# Antibody substitutions against an Actinomycetes response regulatory domain

The target is a response regulatory domain-containing protein from Actinomycetes.

Target sequence: MIRIMLLDDQPLLRNGFRTLLDAEDDMQVVAEGADGQEGLALARQHRPDLALVDIQMPVMDGIETTRRVAADPELAEMRVVILTNYGFDEYVFHALRAGAAGFLVKDIEPADLLHSVRVAARGDALLAPSITRMLISRYVAQPLGPEASGGWRS

Starting antibody Fv, numbered sequentially along each chain: VH: QVQLQESGPGLVKPSETLSVTCTVSGGSINSILSEWGWIRQPPGKGLEWIGSIIPGGITYYNPSLKSRVTISVDTSKNQFSLKLSSVTAADTAVYYCARYDLRMKSKKKGGHWELEVHWGQGTLVTVSS VL: DIQMTQSPSTLSASVGDSVTITCRASQSILVYLAWYQQKPGKAPKLLIYKASYLKSGVPSRFSGSGSGTEFTLTISSLQPDDFATYYCQQDYDLTFTFGQGTKLEIK

Co-folded model of the target and the binder:
Amino acid sequence: MIRIMLLDDQPLLRNGFRTLLDAEDDMQVVAEGADGQEGLALARQHRPDLALVDIQMPVMDGIETTRRVAADPELAEMRVVILTNYGFDEYVFHALRAGAAGFLVKDIEPADLLHSVRVAARGDALLAPSITRMLISRYVAQPLGPEASGGWRS
Amino acid sequence: QVQLQESGPGLVKPSETLSVTCTVSGGSINSILSEWGWIRQPPGKGLEWIGSIIPGGITYYNPSLKSRVTISVDTSKNQFSLKLSSVTAADTAVYYCARYDLRMKSKKKGGHWELEVHWGQGTLVTVSS
Amino acid sequence: DIQMTQSPSTLSASVGDSVTITCRASQSILVYLAWYQQKPGKAPKLLIYKASYLKSGVPSRFSGSGSGTEFTLTISSLQPDDFATYYCQQDYDLTFTFGQGTKLEIK
């Protein structure tokens, strides 16, 4: 059972993602919040395996939330995957530098989101290339494939 | 393997513009996971970050230098460049270019991003009459 | 902006000693701190990132610790190759402030 937290300040989007994730036999949304400060408290209380975190939230945004999760020894097992609206190169770089396990755009196909959640929850070598390829193919013009730069794999 | 090589003028007169170019080989300057930076070191002194550029052309500059600094990219030549205007003797330094990369280390449960930093050899630029 | 202060500025030690270099940030940077080694005439080399993660290929006698505003680099059992200048650098945001450096000299 993959235990998931959702952080997004838009209730309609949170409801849509919750419905999609809760329909899966191996997934459960165990906490929901509207900002990163609320999210940190919920993470300590519920100890989810994974957090799907929007970047732009009031009080504490997703980048700072990611930084604080990465710095907290009690949350060392929790993975952060950023969900965001279409693409700012700045946000991608910030999120990964902060320690995010992945970066996805919100208009991702449902099957790809479910796959990404499962890969992120396992935390193995295939996680970064599949999440990175998914992000890059959506965020910028399709690159010429993996280069010897910064851990890309195809 | 990524390699960086600075080329600069060696000598620049006061009040002129200092210009240094970093040529990148063994990898593309268009990598989305990379930040490309300029760092300088006056002789016998410490490191000072000048500025950086990331994909999309977004720049970050040291506030103390921001009014005089421009960093740009020429993707057709796989190069990025520094211009520093209105120089004085205080701008005499070794100028380094650097590439800051993130690489996923996923050998076990709990994978994380490892930082890789690739430096050029540095090039001395002297500001003197 | 974020200012980084290192201490001491110069440190003398013998081969086999253990030494500690400290770095203080003007505001919390959580764990987003890197340590570099620089030898004369050469570019800096990254040793540690995220305060405590040892870069691949760096000897285990190097260790980093700290969070918030206080950070340390410890070098146990000094080798001749370790006599160099060390810099801390914050990377909490993309503005990359360096400390002023600590020169580690042979006694």

All structures and binding outcomes here are computed predictions, not laboratory measurements.

## 1. Light-chain Leu30Gly

What happens when CDR-L1 loses this side chain? Leu30Gly is computed to be unfavorable, and the model cannot place the antibody reliably. Leucine rests against the target's helical Arg67, Arg68 and Ala71, packing that glycine probably cannot replace.

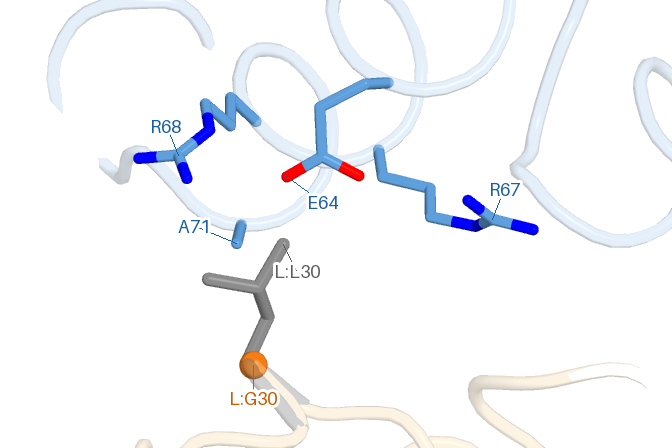
Light-chain Leu30Gly laid onto the template's pose near target Arg67, Arg68 and Ala71, with old side chains gray, new ones orange and target residues blue. Each close-up shows one of several predicted models, with close polar atoms joined by dashes; some don't hold up in repeat predictions, and the text doesn't count them.

## 2. Heavy-chain Gly111Glu and light-chain Leu30Ser

How do two more polar residues fare? The pair comes out behind in the prediction, with no dependable pose. Gly111 in CDR-H3 only grazes target Gly123, while serine gives up much of Leu30's nonpolar surface. Either substitution could be responsible.

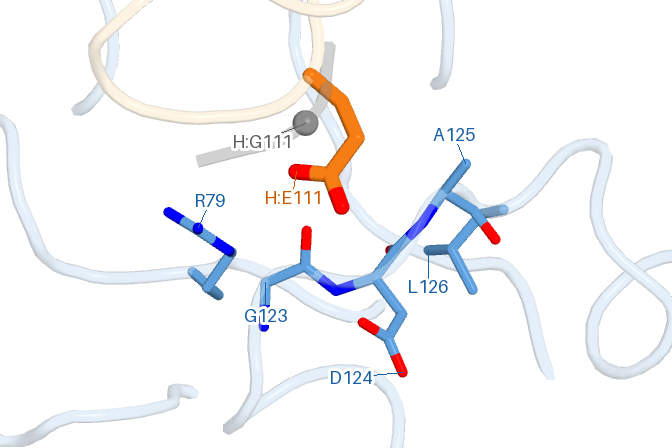
Heavy-chain Gly111Glu near target Arg79, Gly123 and Asp124.

## 3. Light-chain Leu30Tyr

What about an aromatic ring here? Leu30Tyr is expected to hurt, and the binding geometry is uncertain. With smaller and larger replacements both trailing, the patch at target Arg67, Arg68 and Ala71 seems to suit leucine's size and shape.

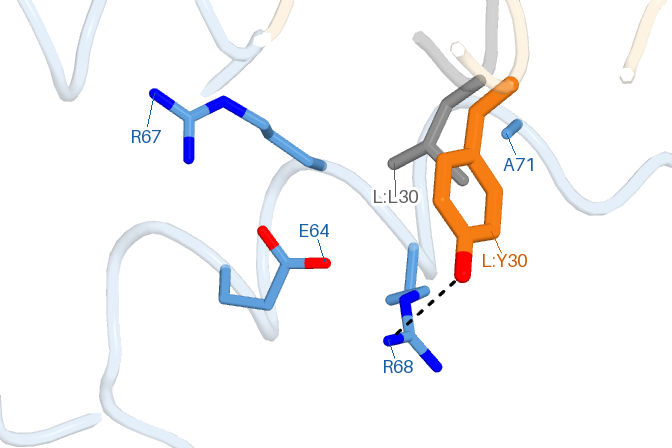
Light-chain Leu30Tyr beside target Arg67, Arg68 and Ala71.

## 4. Light-chain Tyr92Leu

Can leucine stand in for this CDR-L3 tyrosine? The substitution is computed to be unfavorable and yields no trustworthy pose. Tyr92 hydrogen-bonds to target Glu64, lies against Arg67 and bonds to that arginine through its backbone. Losing the hydroxyl and flat ring plausibly explains the result.

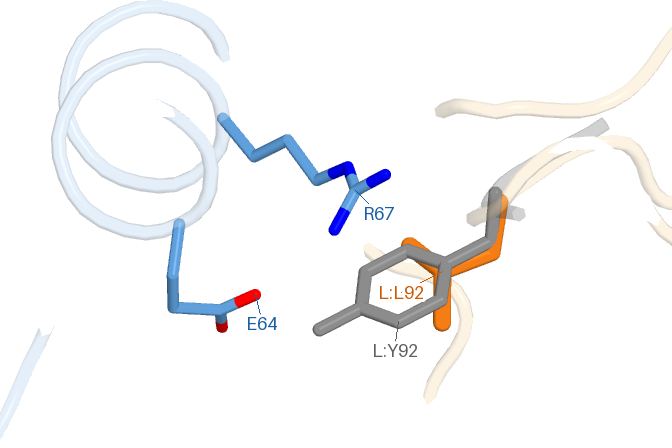
Light-chain Tyr92Leu beside target Glu64 and Arg67.

## 5. Heavy-chain Lys109Arg

Does the kind of positive side chain matter in CDR-H3? Lys109Arg comes out about level in the prediction. Lysine brushes target Glu77, Arg79 and Gly123; arginine, in a shifted pose, brushes only Glu77. Neither engages firmly, and the starting design remains the template.

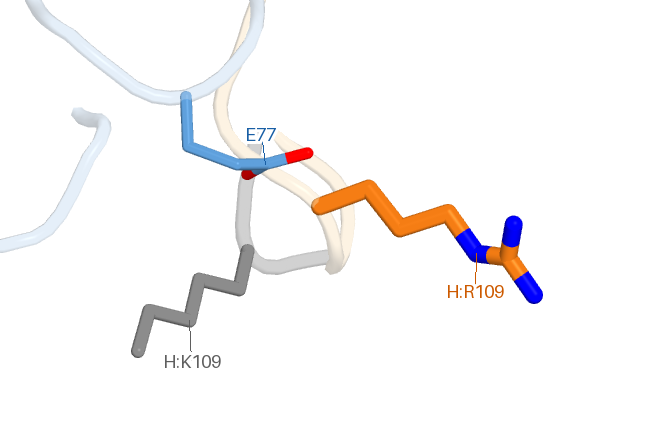
Heavy-chain Lys109Arg near target Glu77, with the template laid onto the new pose.

## 6. Heavy-chain Glu35Lys and Gly56Arg

What follows from adding positive charge to CDR-H1 and CDR-H2? The variant is expected to hurt binding, and its placement is unreliable. Glu35 packs against target Phe93 and forms a salt bridge with Arg97, which lysine would repel. That is a plausible cause, but replacing Gly56, which skims target Asp89, may also contribute.

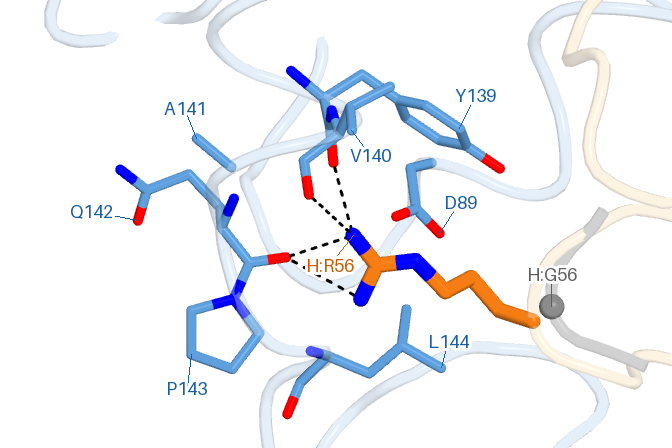
Heavy-chain Gly56Arg near target Asp89, Tyr139 and Gln142.

## 7. Light-chain Val31Ile

What does one extra carbon in CDR-L1 do? Val31Ile comes out far ahead in the prediction and becomes the template. Both residues pack against target Ala71, and the pose shifts. Isoleucine may fit this small nonpolar surface more snugly, though the contacts alone do not explain so large a gain.

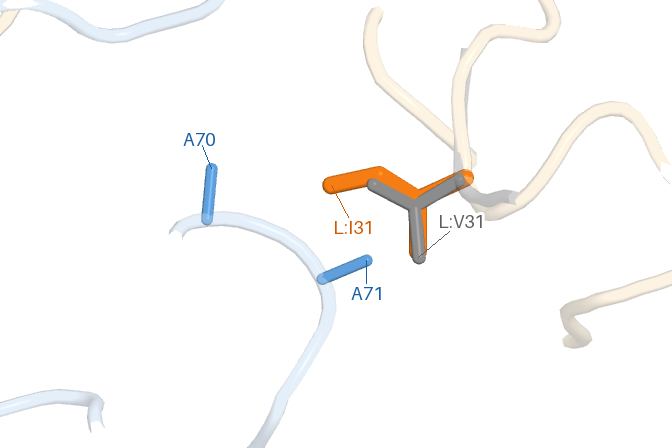
Light-chain Val31Ile beside target Ala70 and Ala71.

## 8. Heavy-chain Leu33Tyr

How does a larger residue fare in CDR-H1? Leu33Tyr is computed to be unfavorable. Leucine lightly touches target Phe93 and Leu96, whereas tyrosine presses against Leu96 and Thr132. The pose moves, so the added local packing may come at a cost to the overall fit.

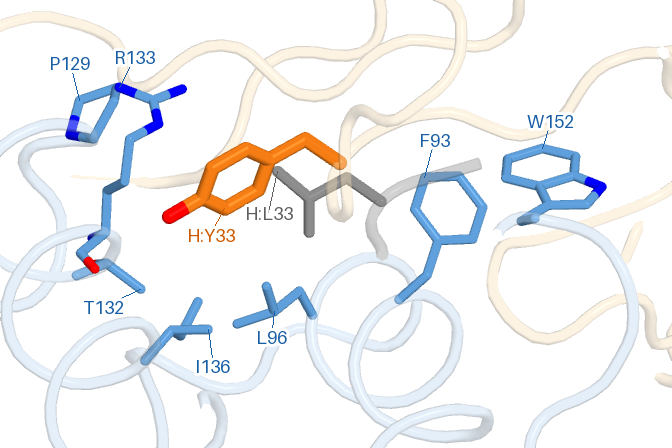
Heavy-chain Leu33Tyr near target Phe93, Leu96 and Thr132.

## 9. Heavy-chain Gly27Leu and Ile54Val

What if CDR-H1 gains bulk while CDR-H2 loses some? Predicted binding is essentially unchanged, and the template stays. Neither residue at position 27 holds a steady target contact. Ile54 packs against target Glu90, while valine only grazes Glu90 and His94 in an altered pose, suggesting that this packing is dispensable.

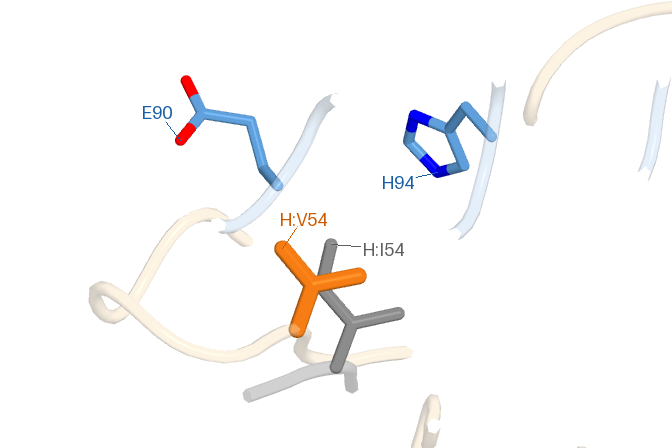
Heavy-chain Ile54Val beside target Glu90 and His94.

## 10. Light-chain Leu94Tyr

What does tyrosine do at this CDR-L3 position? Leu94Tyr is expected to help and is carried forward. Leucine packs against target His94; tyrosine keeps that contact and both packs against and hydrogen-bonds to Arg67. A ring with a polar tip appears well suited to spanning these two helical residues.

The pose also shifts, which may contribute: heavy-chain Met104 and Trp113 now meet target Leu127, and the heavy-chain Lys109 backbone bonds to target Arg79.

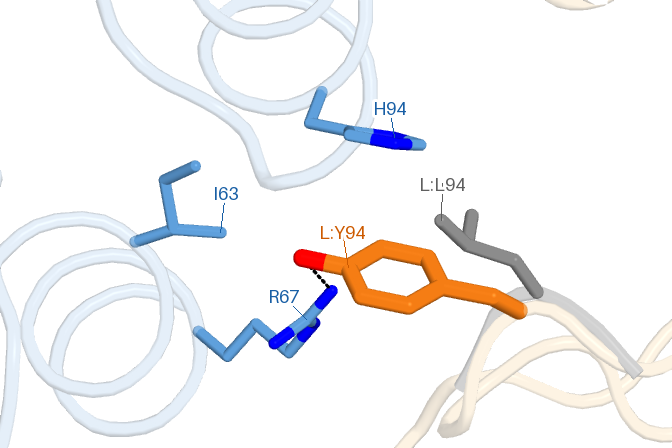
Light-chain Leu94Tyr near target Ile63, Arg67 and His94.

## 11. Heavy-chain Tyr100Asn and light-chain Leu30Pro

How do smaller residues in CDR-H3 and CDR-L1 fare together? They come out far behind in the prediction. Asn100 lacks tyrosine's light contact with target Phe93 and Arg97. Pro30 merely brushes target Ala71, abandoning both neighboring arginines. The pose changes, and heavy-chain Met104 leaves target Leu127. The result fits a preference for Leu30, but the two effects cannot be separated.

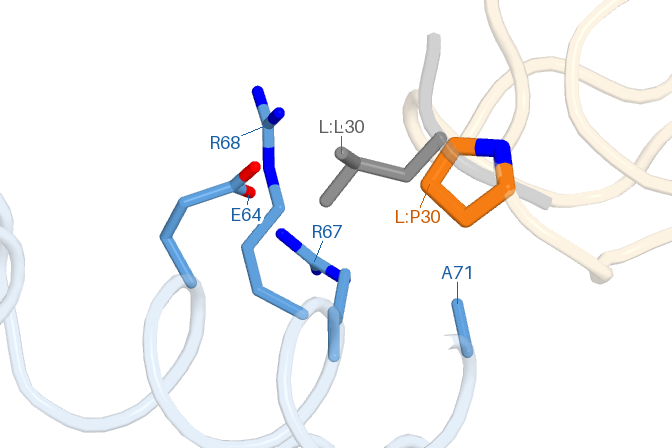
Light-chain Leu30Pro beside target Arg67, Arg68 and Ala71.

## 12. Heavy-chain Ser106Arg

Does a long, charged side chain matter here in CDR-H3? Ser106Arg is computed to be roughly neutral and is not kept. Neither residue engages the target consistently. The heavy-chain Lys109 backbone loses its bond to target Arg79, apparently at little cost.

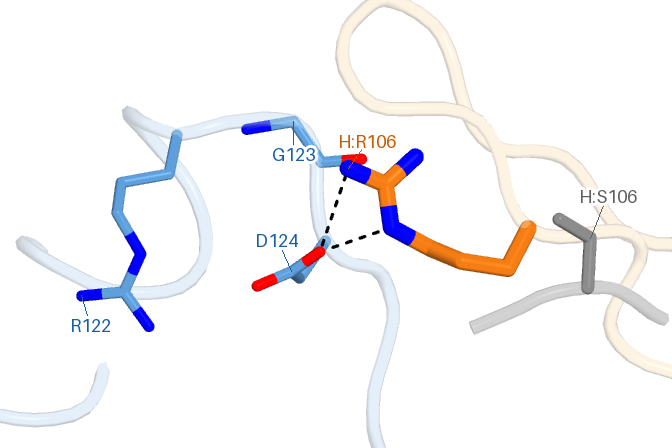
Heavy-chain Ser106Arg near target Arg122, Gly123 and Asp124.

## 13. Light-chain Tyr32Phe and Phe96Tyr

What happens when CDR-L1 gives up a hydroxyl and CDR-L3 gains one? The pair is computed to be favorable and becomes the template. Phe32 retains the packing on target Arg67 and Ala98 but loses tyrosine's hydrogen bonds to their backbones. Tyr96 keeps phenylalanine's packing on target Arg97 and adds a hydrogen bond to it. The hydroxyl may be more useful there, although neither substitution is tested alone.

Elsewhere, heavy-chain Trp113 gains packing on target Ala125 and a bond to the Ala101 backbone, and light-chain Ile31 reaches target Ala70. Heavy-chain Tyr60 loses a hydrogen bond to target His94, while the heavy-chain Met104 and Lys109 contacts from variant 10 disappear.

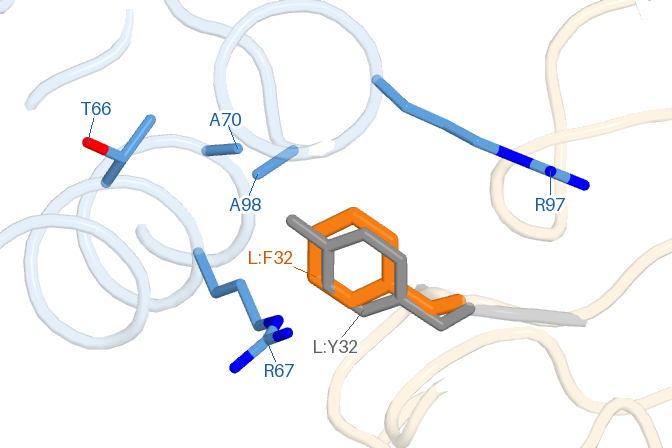
Light-chain Tyr32Phe near target Arg67, Arg97 and Ala98.

## 14. Heavy-chain Ile54Leu and Pro55Asp

How does CDR-H2 respond to an isomer and an acid? The variant comes out about even in the prediction, leaving the template in place. In a shifted pose, Leu54 extends the packing from target Glu90 to Phe93 and His94. Asp55 gives up proline's contact with target Tyr139 and approaches the like-charged Asp89. These effects may cancel.

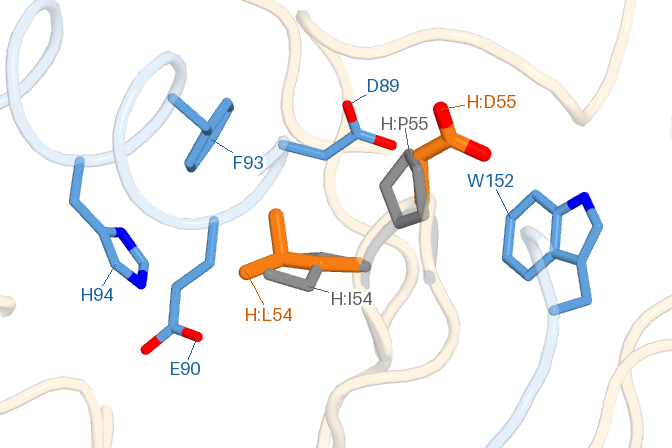
Heavy-chain Ile54Leu and Pro55Asp near target Asp89, Glu90, Phe93 and His94, with the template laid onto the new pose.

## 15. Heavy-chain Pro55Asn

What about an uncharged polar residue here? Pro55Asn is expected to make little difference and is not adopted. Asparagine trades packing on target Tyr139 for a glancing contact with Asp89. The pose shifts and heavy-chain Trp113 leaves target Ala125, so neither lost contact seems essential.

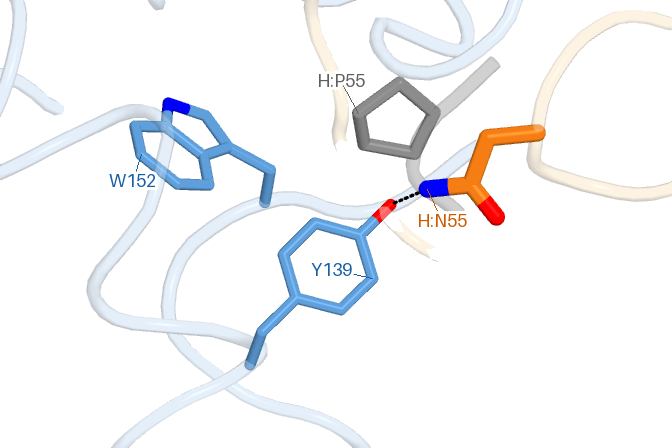
Heavy-chain Pro55Asn near target Tyr139 and Trp152.

## What the target wants from a binder

The best design is variant 13, carrying light-chain Val31Ile, Tyr32Phe, Leu94Tyr and Phe96Tyr. It comes out far ahead of the start in the prediction, with a confidently modelled interface.

Its sequence: VH: QVQLQESGPGLVKPSETLSVTCTVSGGSINSILSEWGWIRQPPGKGLEWIGSIIPGGITYYNPSLKSRVTISVDTSKNQFSLKLSSVTAADTAVYYCARYDLRMKSKKKGGHWELEVHWGQGTLVTVSS VL: DIQMTQSPSTLSASVGDSVTITCRASQSILIFLAWYQQKPGKAPKLLIYKASYLKSGVPSRFSGSGSGTEFTLTISSLQPDDFATYYCQQDYDYTYTFGQGTKLEIK

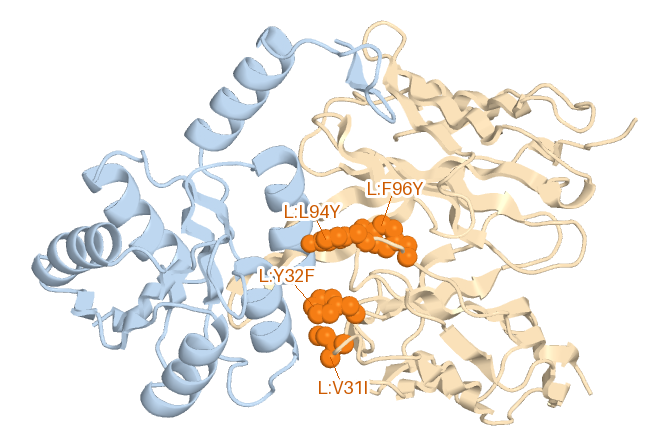
The final complex, with the target pale blue, the antibody pale orange and side chains that differ from the start as orange spheres.

The predictions favor aliphatic packing along the target's Arg67–Ala71 helix, from light-chain Leu30 and Ile31. Around target Arg67 they favor aromatics: light-chain Phe32 for packing, and Tyr92 and Tyr94 for hydrogen bonds, with those tyrosines also reaching target Glu64 and His94, respectively.

Target Arg97 is the other hub, held by the acids heavy-chain Glu35 and light-chain Asp91 and by light-chain Tyr96. Heavy-chain Leu102 and Trp113 cover the nearby nonpolar surface around target Leu96. Asp91, Leu102 and Trp113 are never varied, so their importance is inferred from the structure.

The predictions argue against shrinking or enlarging light-chain Leu30, swapping light-chain Tyr92 for leucine, or putting tyrosine at heavy-chain position 33. Positive charge facing target Arg97 also looks risky, though it is tested only in a pair. Heavy-chain positions 27, 54, 55, 106 and 109 tolerate the substitutions tried, without a predicted gain.